Student: What is the target, and where does the binder sit?

Tutor: It is the Activator of Hsp90 ATPase homologue 1/2-like C-terminal domain-containing protein from Rhodobacterales, possibly just one domain of it. The site is formed mostly by helices and loops, with aromatic and small residues among charged ones.

Student: The target sequence is: MTEPIVKTIVVNAAPQRAFDVFVNRIAKWWPLDGHAVSAAQGQPALAVVIEPRVGGAVYETMFDGTRSDWGEVLVFEENKRLAFSWHPGTNKDRPTRVEVAFESQGDQQTKVTLTHSGWEVWATEASGKRTGYDSGWDHVLGECYARAVMN

The starting binder, an 84-residue miniprotein, is: MDEGLEDNPEVRELFRRHPDLRRQYRRVVRELRRRGEPTTLMDIVKNIRFPSYRFLYEILKELSKILGREIDPMPYLWALRLRR

This is the structural model for those sequences.
């Protein structure tokens, strides 16, 4: 099955903070020791960056100091929506897509919805890759990001 | 679906060098089969507790060589729960 992954959480912060933490503080909450190209080579990444504009890069600074691009920002609607292509450690001409929407729920709460789509670029491998990322986003978004918003 | 990784003698040798991994592999495969669930490499790895991301990476690299098939480690690293 190659349907999009969809993860929804509610964080106790206004959309401005939820968005800011996601974009501008990603290096502080992203699990660099496991969810990076560096980790696929047995070492933790040093940093991760989202350049905050359409056409901006999403990349890690690898364990050896070199840059490895994960994708490119496709949508940047401040405090509302972010989307980027996704090809960490793989062919940049066959990316998947990650989109994150930030919707006010009132009462200083934001519904954050992450959608990871485009699995068909992987053909017969799509189901296996999707399965790994599905589990991983529970950790990355539901634990690491959510905890950072609360701090 | 594989016929069980231990049908391959090179996998048996890898597991001999890592007895905790072998023990968990056998437990997980038995449990998945009892439930009638698939025993793909991803289903197995999701249920094993590894000592580190580096250890899983090295195991996958060795399996890739033994099985003669390219294994992208990223999805497995994303699924990993570390030994507690």
């Amino acid at each position: 099955m190659t349907e999009p992954i969809v993860k929804t959480i509610v964080v106790n912060a206004a959309p401005q903070r939820a968005f800011d933490v996601f974009v501008n503080r990603i290096a502080k909450w992203w699990p660099l020791d496991g969810h990076a190209v560096s980790a696929a080579q047995g070492q933790p990444a040093l940093a991760v960056v989202i350049e905050p504009r359409v056409g901006g890069a999403v990349y890690e600074t690898m364990f050896d100091g070199t840059r490895s691009d994960w994708g490119e920002v496709l949508v940047f609607e401040e405090n509302k929506r972010l989307a980027f292509s996704w090809h960490p450690g793989t062919n940049k001409d066959r990316p998947t897509r990650v989109e994150v929407a930030f919707e006010s729920q009132g009462d200083q709460q934001t519904k954050v919805t992450l959608t990871h789509s485009g699995w068909e670029v992987w053909a017969t491998e799509a189901s296996g890759k999707r399965t790994g990322y599905d589990s991983g986003w529970d950790h990355v978004l539901g634990e690491c990001y959510a905890r950072a918003v609360m701090n | 679906m594989d016929e069980g990784l231990e049908d391959n003698p090179e996998v048996r040798e890898l597991f001999r060098r890592h007895p905790d991994l072998r023990r968990q592999y056998r437990r997980v495969v038995r449990e998945l089969r009892r439930r009638g669930e698939p025993t793909t490499l991803m289903d197995i790895v999701k249920n094993i507790r590894f000592p580190s991301y580096r250890f899983l990476y090295e195991i996958l690299k060795e399996l890739s060589k033994i099985l003669g098939r390219e294994i992208d480690p990223m999805p497995y690293l994303w699924a990993l729960r570390l030994r507690r």

How do we judge changes?

Tutor: Each round is compared with the parent sequence, the best design so far. All structures, gains, losses and ties here are computational estimates, not measurements.

Student: We begin with K46I and D72E. The binder's K46 grazes the target's T131, and its loop residue D72 forms a salt bridge with the target's K129. How would this variant fare?

Tutor: Likely far worse than the parent, with no reliable placement on the target. Glutamate keeps the charge but reaches farther, while isoleucine removes a charge. This pair cannot show which matters.

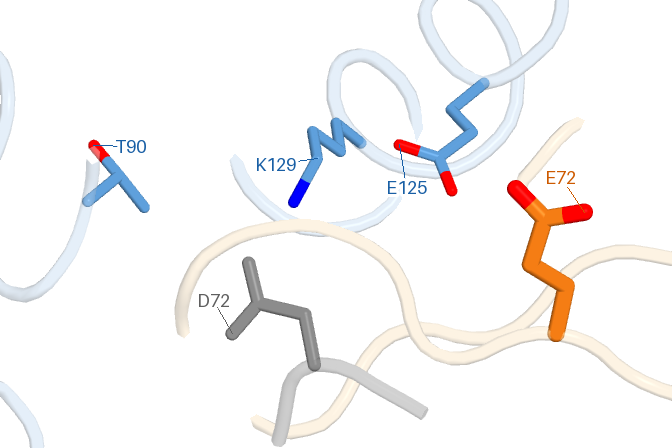
D72E beside the target's T90, E125 and K129, with the old side chain gray, the new one orange and target residues blue. Only one of the repeated predictions is pictured each time, with dashes for its possible hydrogen bonds; the discussion ignores those that don't recur across predictions.

Student: Next are Y53Q and P73W. The binder's Y53, in helix 4, rests against the target's D33 and G34, and P73, in helix 5, touches the target's A40. Which way does binding move?

Tutor: Sharply downward in the prediction, with no convincing complex. Losing the tyrosine ring could hurt, as could replacing a compact proline with bulky tryptophan.

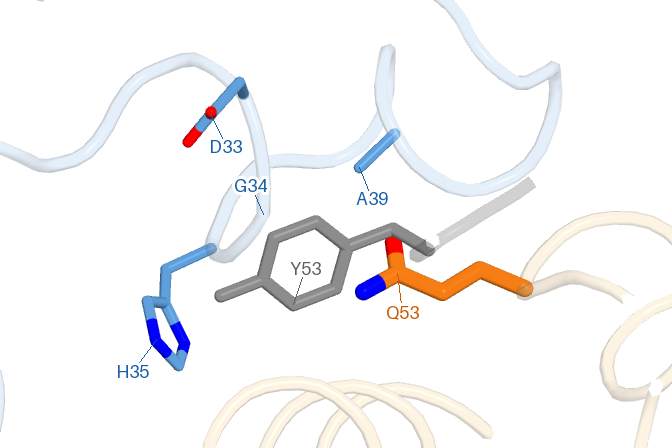
Y53Q near the target's D33, G34, H35 and A39.

Student: Take D72T alone, at the binder's salt bridge to the target's K129. Gain, loss or neutral?

Tutor: A large predicted loss, leaving the binding arrangement uncertain. Threonine has no negative charge to offer the lysine, and aspartate's particular shape may matter too.

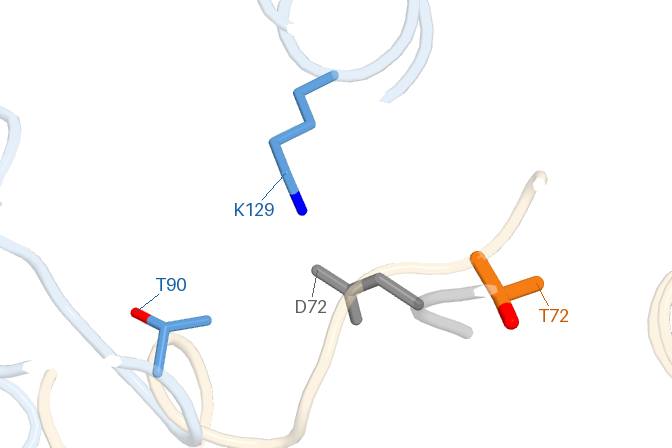
D72T near the target's T90 and K129.

Student: Now Y53N with A79T. The binder's Y53 lies against the target's D33 and G34, while A79, in helix 5, just brushes the target's G132 and S135. True or false: this variant binds less tightly?

Tutor: True, much less tightly by prediction, and it finds no dependable position. Asparagine may cover too little of the loop, or branched threonine may suit the helix poorly.

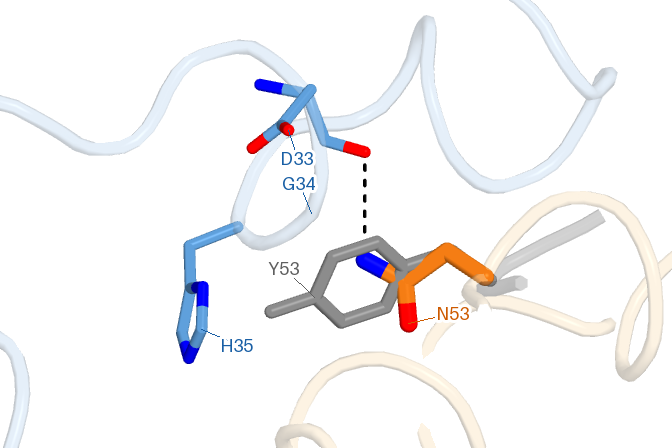
Y53N beside the target's D33, G34 and H35.

Student: Is Y53R, at that same contact with the target's D33 and G34, harmful or helpful?

Tutor: Helpful, the prediction says, so it becomes the parent. Arginine keeps both contacts and hydrogen-bonds to D33's backbone, which its long reach probably allows. The binder's D72 also meets the target's T90. The gain comes despite the binder's W78 losing a backbone hydrogen bond to the target's G136, and its R81 losing a salt bridge to the target's E143.

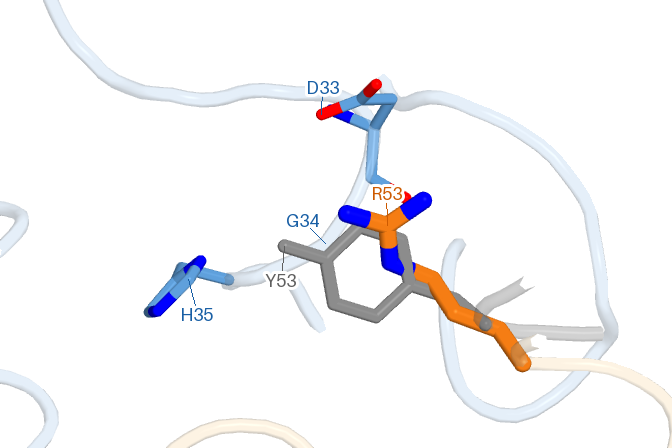
Y53R beside the target's D33, G34 and H35.

Student: Consider M42F and P75M. The binder's M42, in helix 3, touches the target's T131 and G132, and P75, in helix 5, touches the target's K129 and Y133. How would that compare?

Tutor: Likely far worse, with no trustworthy complex. Both replacements are larger and may crowd this stretch of the target, though neither can be singled out.

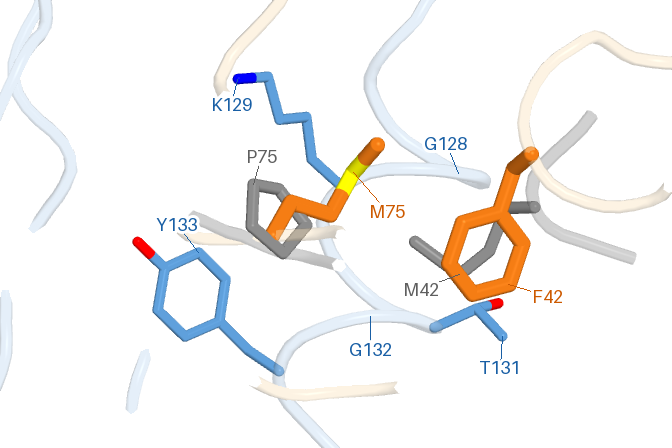
P75M and M42F near the target's G128, K129, T131, G132 and Y133.

Student: Then Y57F and R81Y. The binder's Y57, in helix 4, contacts the target's A40 and Q41, while R81, in helix 5, now has no stable partner. Which direction does binding take?

Tutor: Upward in the prediction, and both changes carry forward. F57 keeps the A40 contact. Y81 hydrogen-bonds to the target's D33 and lies against D33, G34, H35 and H139. Filling that patch plausibly helps, though the pair cannot apportion credit.

Elsewhere, the binder's E70 gains a salt bridge to the target's R94 and contact with W122, and the binder's R54 bonds to the backbone of the target's Q41. The binder's R53 and P73 lose the target's G34 and A40, respectively.

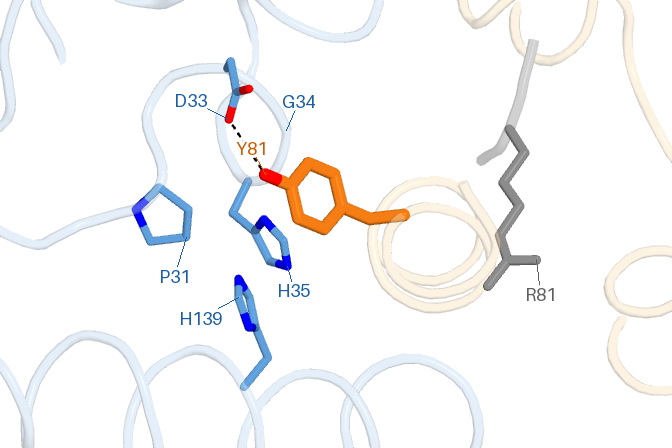
R81Y among the target's P31, D33, G34, H35 and H139.

Student: What about R53Y with P75A? The binder's R53 bonds to the backbone of the target's D33, and P75 nestles against the target's K129, G132 and Y133. Gain, loss or neutral?

Tutor: Neutral, as predicted, so the parent stays. Y53 touches the target's A39, while A75 keeps K129 and Y133 but misses G132. The binder's M74 loses the target's P88 and Y133, while its R69 and D72 gain contact with the target's E125 and K129, respectively. Gains and losses may cancel.

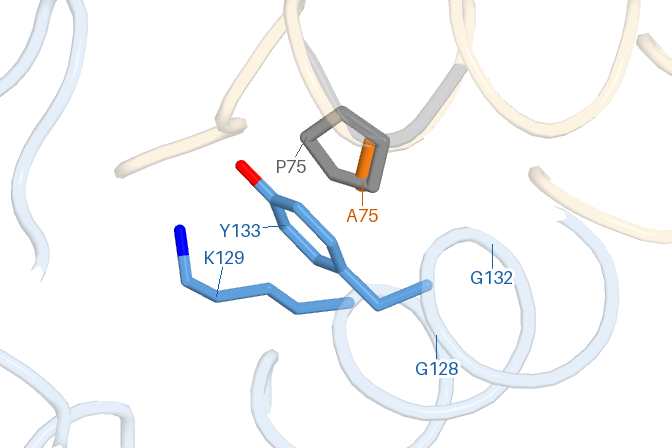
P75A beside the target's G128, K129, G132 and Y133.

Student: Next come E70Y and P75E. The binder's loop residue E70 pairs with the target's R94 and touches W122, and P75 meets the target's K129, G132 and Y133. True or false: binding weakens?

Tutor: True, and the predicted drop is large, with no credible placement. Tyrosine cannot form the salt bridge, and glutamate puts a charge where a nonpolar ring sits. Either could be responsible.

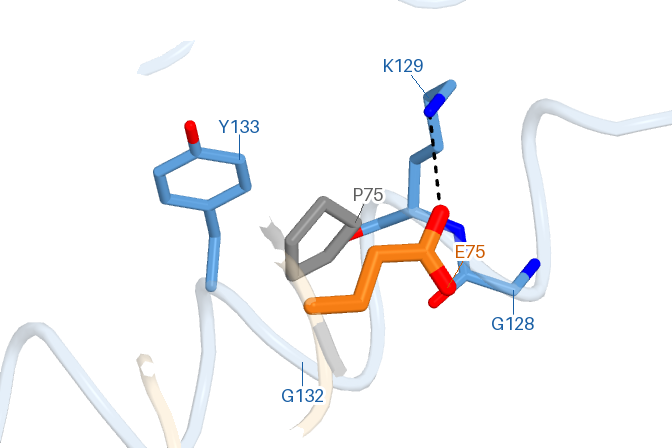
P75E near the target's G128, K129, G132 and Y133.

Student: Now E70L and L82I. The binder's E70 engages the target's R94 and W122, and L82, in helix 5, rests on the target's S135 and H139. Harmful or helpful?

Tutor: Very harmful, by prediction. L70 finds no lasting partner, I82 only skims H139, and the binder's M74 loses the target's V37. Both rounds that remove E70's charge fare badly, suggesting the salt bridge matters, but each includes another change.

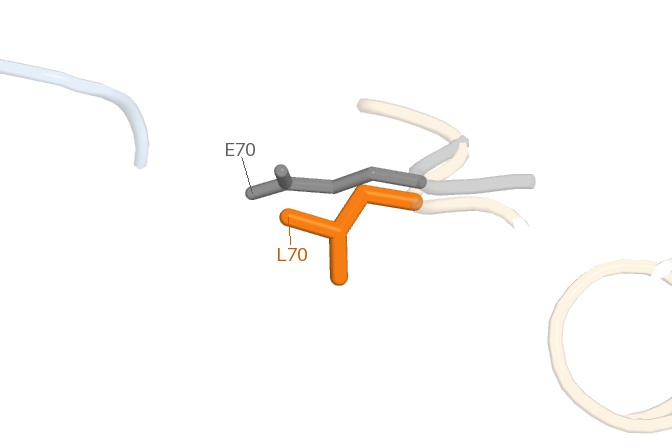
E70L, with no target residue close enough to be drawn.

Student: Take L77G and A79E, both in the binder's helix 5. L77 contacts the target's A40, and A79 lightly touches the target's G132. How would the variant do?

Tutor: Likely far worse than the parent, with no well-defined complex. Glycine removes a hydrophobic contact and tends to loosen helices, while glutamate adds bulk and charge near the target's helix. Both are plausible causes.

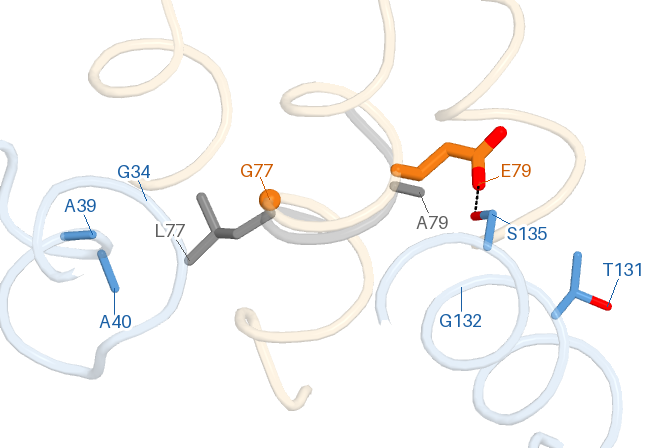
L77G and A79E near the target's G34, A39, A40, T131, G132 and S135.

Student: Suppose P75A comes alone, replacing the binder's ring against the target's K129, G132 and Y133. Where does binding go?

Tutor: Downward, in the prediction. Alanine again misses G132, the binder's M74 again loses the target's P88 and Y133, and the binder's R54 loses its bond to the target's Q41. Proline probably both fills this spot and positions its neighbor. The earlier tie therefore suggests that R53Y offsets the cost of P75A.

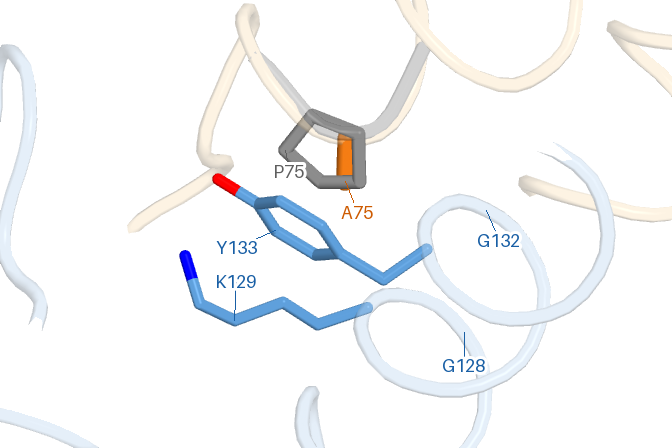
P75A against the target's G128, K129, G132 and Y133.

Student: Here are M74I and P75Y. The binder's M74, in helix 5, reaches the target's A36, V37, P88 and Y133, and P75 touches the target's K129, G132 and Y133. Gain, loss or neutral?

Tutor: A large predicted loss, with no reliable arrangement. Isoleucine lacks methionine's flexible reach, and tyrosine may be too large for proline's place. Their effects cannot be separated.

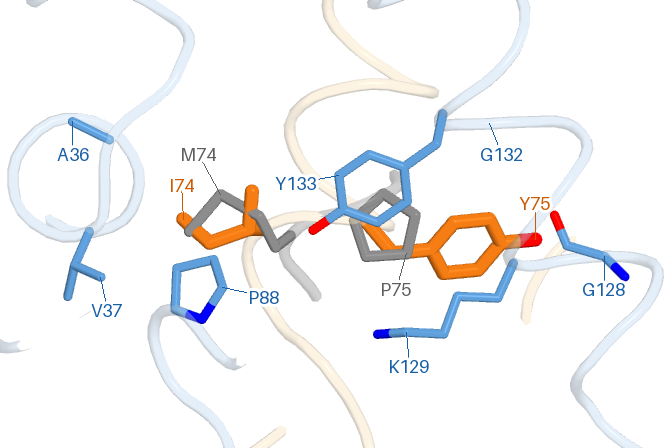
M74I and P75Y near the target's A36, V37, P88, G128, K129, G132 and Y133.

Student: Now Y81F. The binder's Y81 hydrogen-bonds to the target's D33 and also contacts G34, H35 and H139. True or false: the variant binds less tightly?

Tutor: True, according to the prediction. F81 retains only a glancing contact with H35. The binder's R53 also loses its bond to the target's D33, and its M74 loses the target's Y133. Only a hydroxyl is removed, so its hydrogen bond probably holds the ring in place.

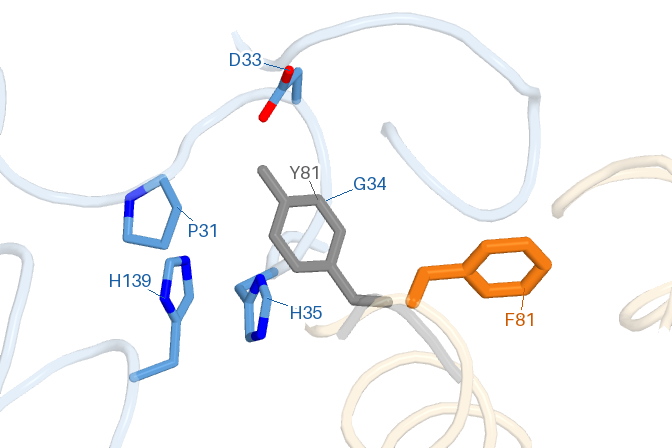
Y81F near the target's P31, D33, G34, H35 and H139.

Student: Consider R53Y with L77I. The binder's R53 bonds to the backbone of the target's D33, and L77 touches the target's A40. Harmful or helpful?

Tutor: Predicted to be helpful, and both changes enter the parent. Y53 touches the target's A39, and I77 spans A39 and A40. The binder's R54 loses its bond to the target's Q41, and its M74 loses the target's P88. Better nonpolar coverage of the alanines may outweigh that, though neither change is isolated. The best residue at 53 seems to depend on its surroundings.

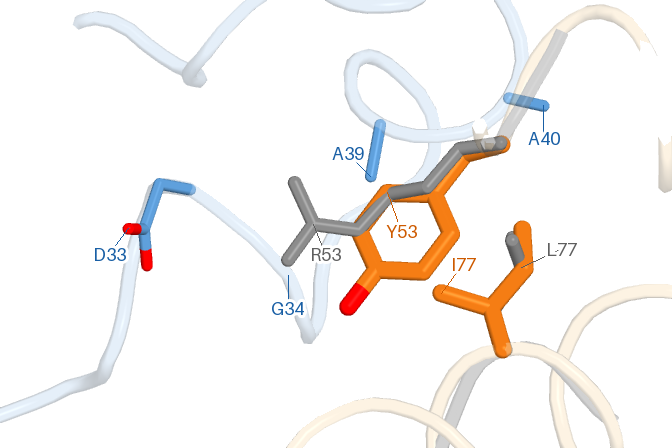
L77I and R53Y beside the target's D33, G34, A39 and A40.

Student: What of D72E alone? The binder's D72 now touches the target's T90 and W122 and forms a salt bridge with K129. How would it fare?

Tutor: Likely far worse, with no convincing placement. The charge is unchanged, so the extra length is the probable problem. Together with D72T, this suggests the position needs both aspartate's charge and its short reach.

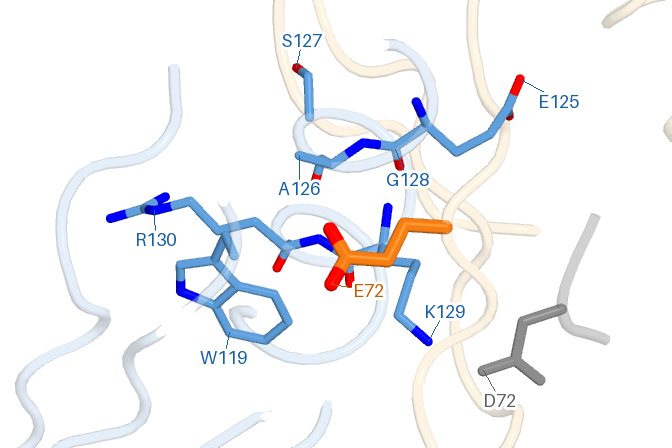
D72E near the target's W119, E125, A126, S127, G128, K129 and R130.

Student: Then Y53R with I77F. The binder's Y53 contacts the target's A39, and I77 covers the target's A39 and A40. Which way does binding move?

Tutor: Downward, by prediction, so the parent stays. R53 only brushes the target's D33, G34, A39 and A40. F77 keeps A40 alone, and the binder's F57 loses it. The bulkier ring may displace F57, but the arginine could contribute too.

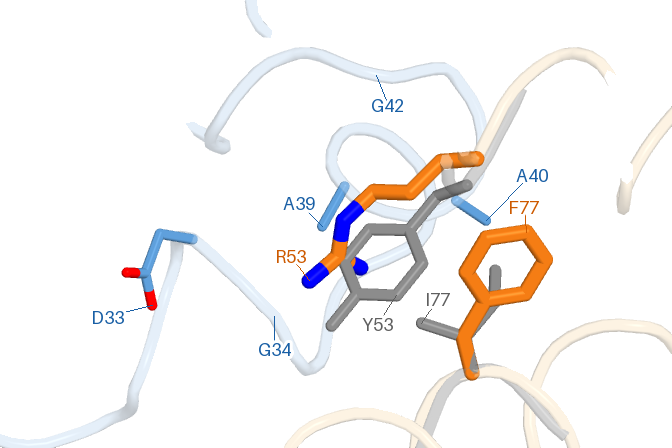
Y53R and I77F near the target's D33, G34, A39, A40 and G42.

Student: Which design is best overall?

Tutor: The one carrying Y57F, L77I and R81Y, with tyrosine restored at 53. It is predicted to bind far better than the start, with a confidently modelled interface.

Its sequence is: MDEGLEDNPEVRELFRRHPDLRRQYRRVVRELRRRGEPTTLMDIVKNIRFPSYRFLFEILKELSKILGREIDPMPYIWALYLRR

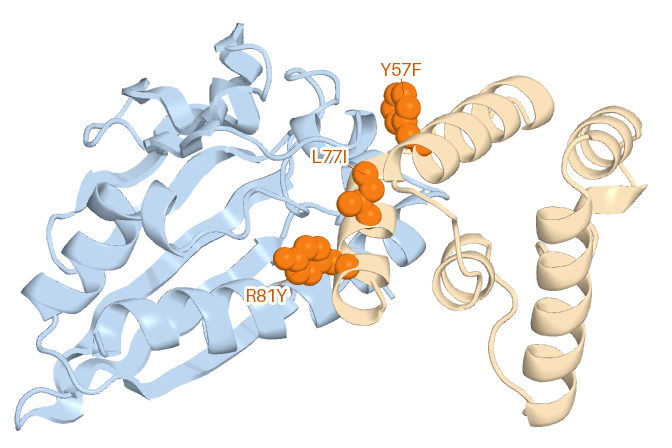
The whole final complex, with the target pale blue, the binder pale orange and side chains that differ from the start as orange spheres.

Student: So what does this target want from a binder?

Tutor: The predictions favor an interface centered on the binder's helix 5. Its W78, never varied, sits among the target's W30, H35, W86, Y133, G136, W137 and V140. Position 81 favors tyrosine, whose hydroxyl reaches the target's D33, and 75 favors proline against the target's K129, G132 and Y133.

Nonpolar surfaces from the binder's Y53, F57 and I77 cover the target's A39 and A40. The binder's M42, M74 and L82 add hydrophobic contacts, though they are only changed in pairs with other positions. In the binder's loop, D72, E70 and R69 complement the target's K129, R94 and E125, respectively, with the clearest evidence for aspartate at 72.

The predictions argue against lengthening or neutralizing D72, shrinking P75 or removing Y81's hydroxyl. Less certainly, because the changes come paired, they disfavor an uncharged residue at 70, larger residues at 75, and glycine or phenylalanine at 77.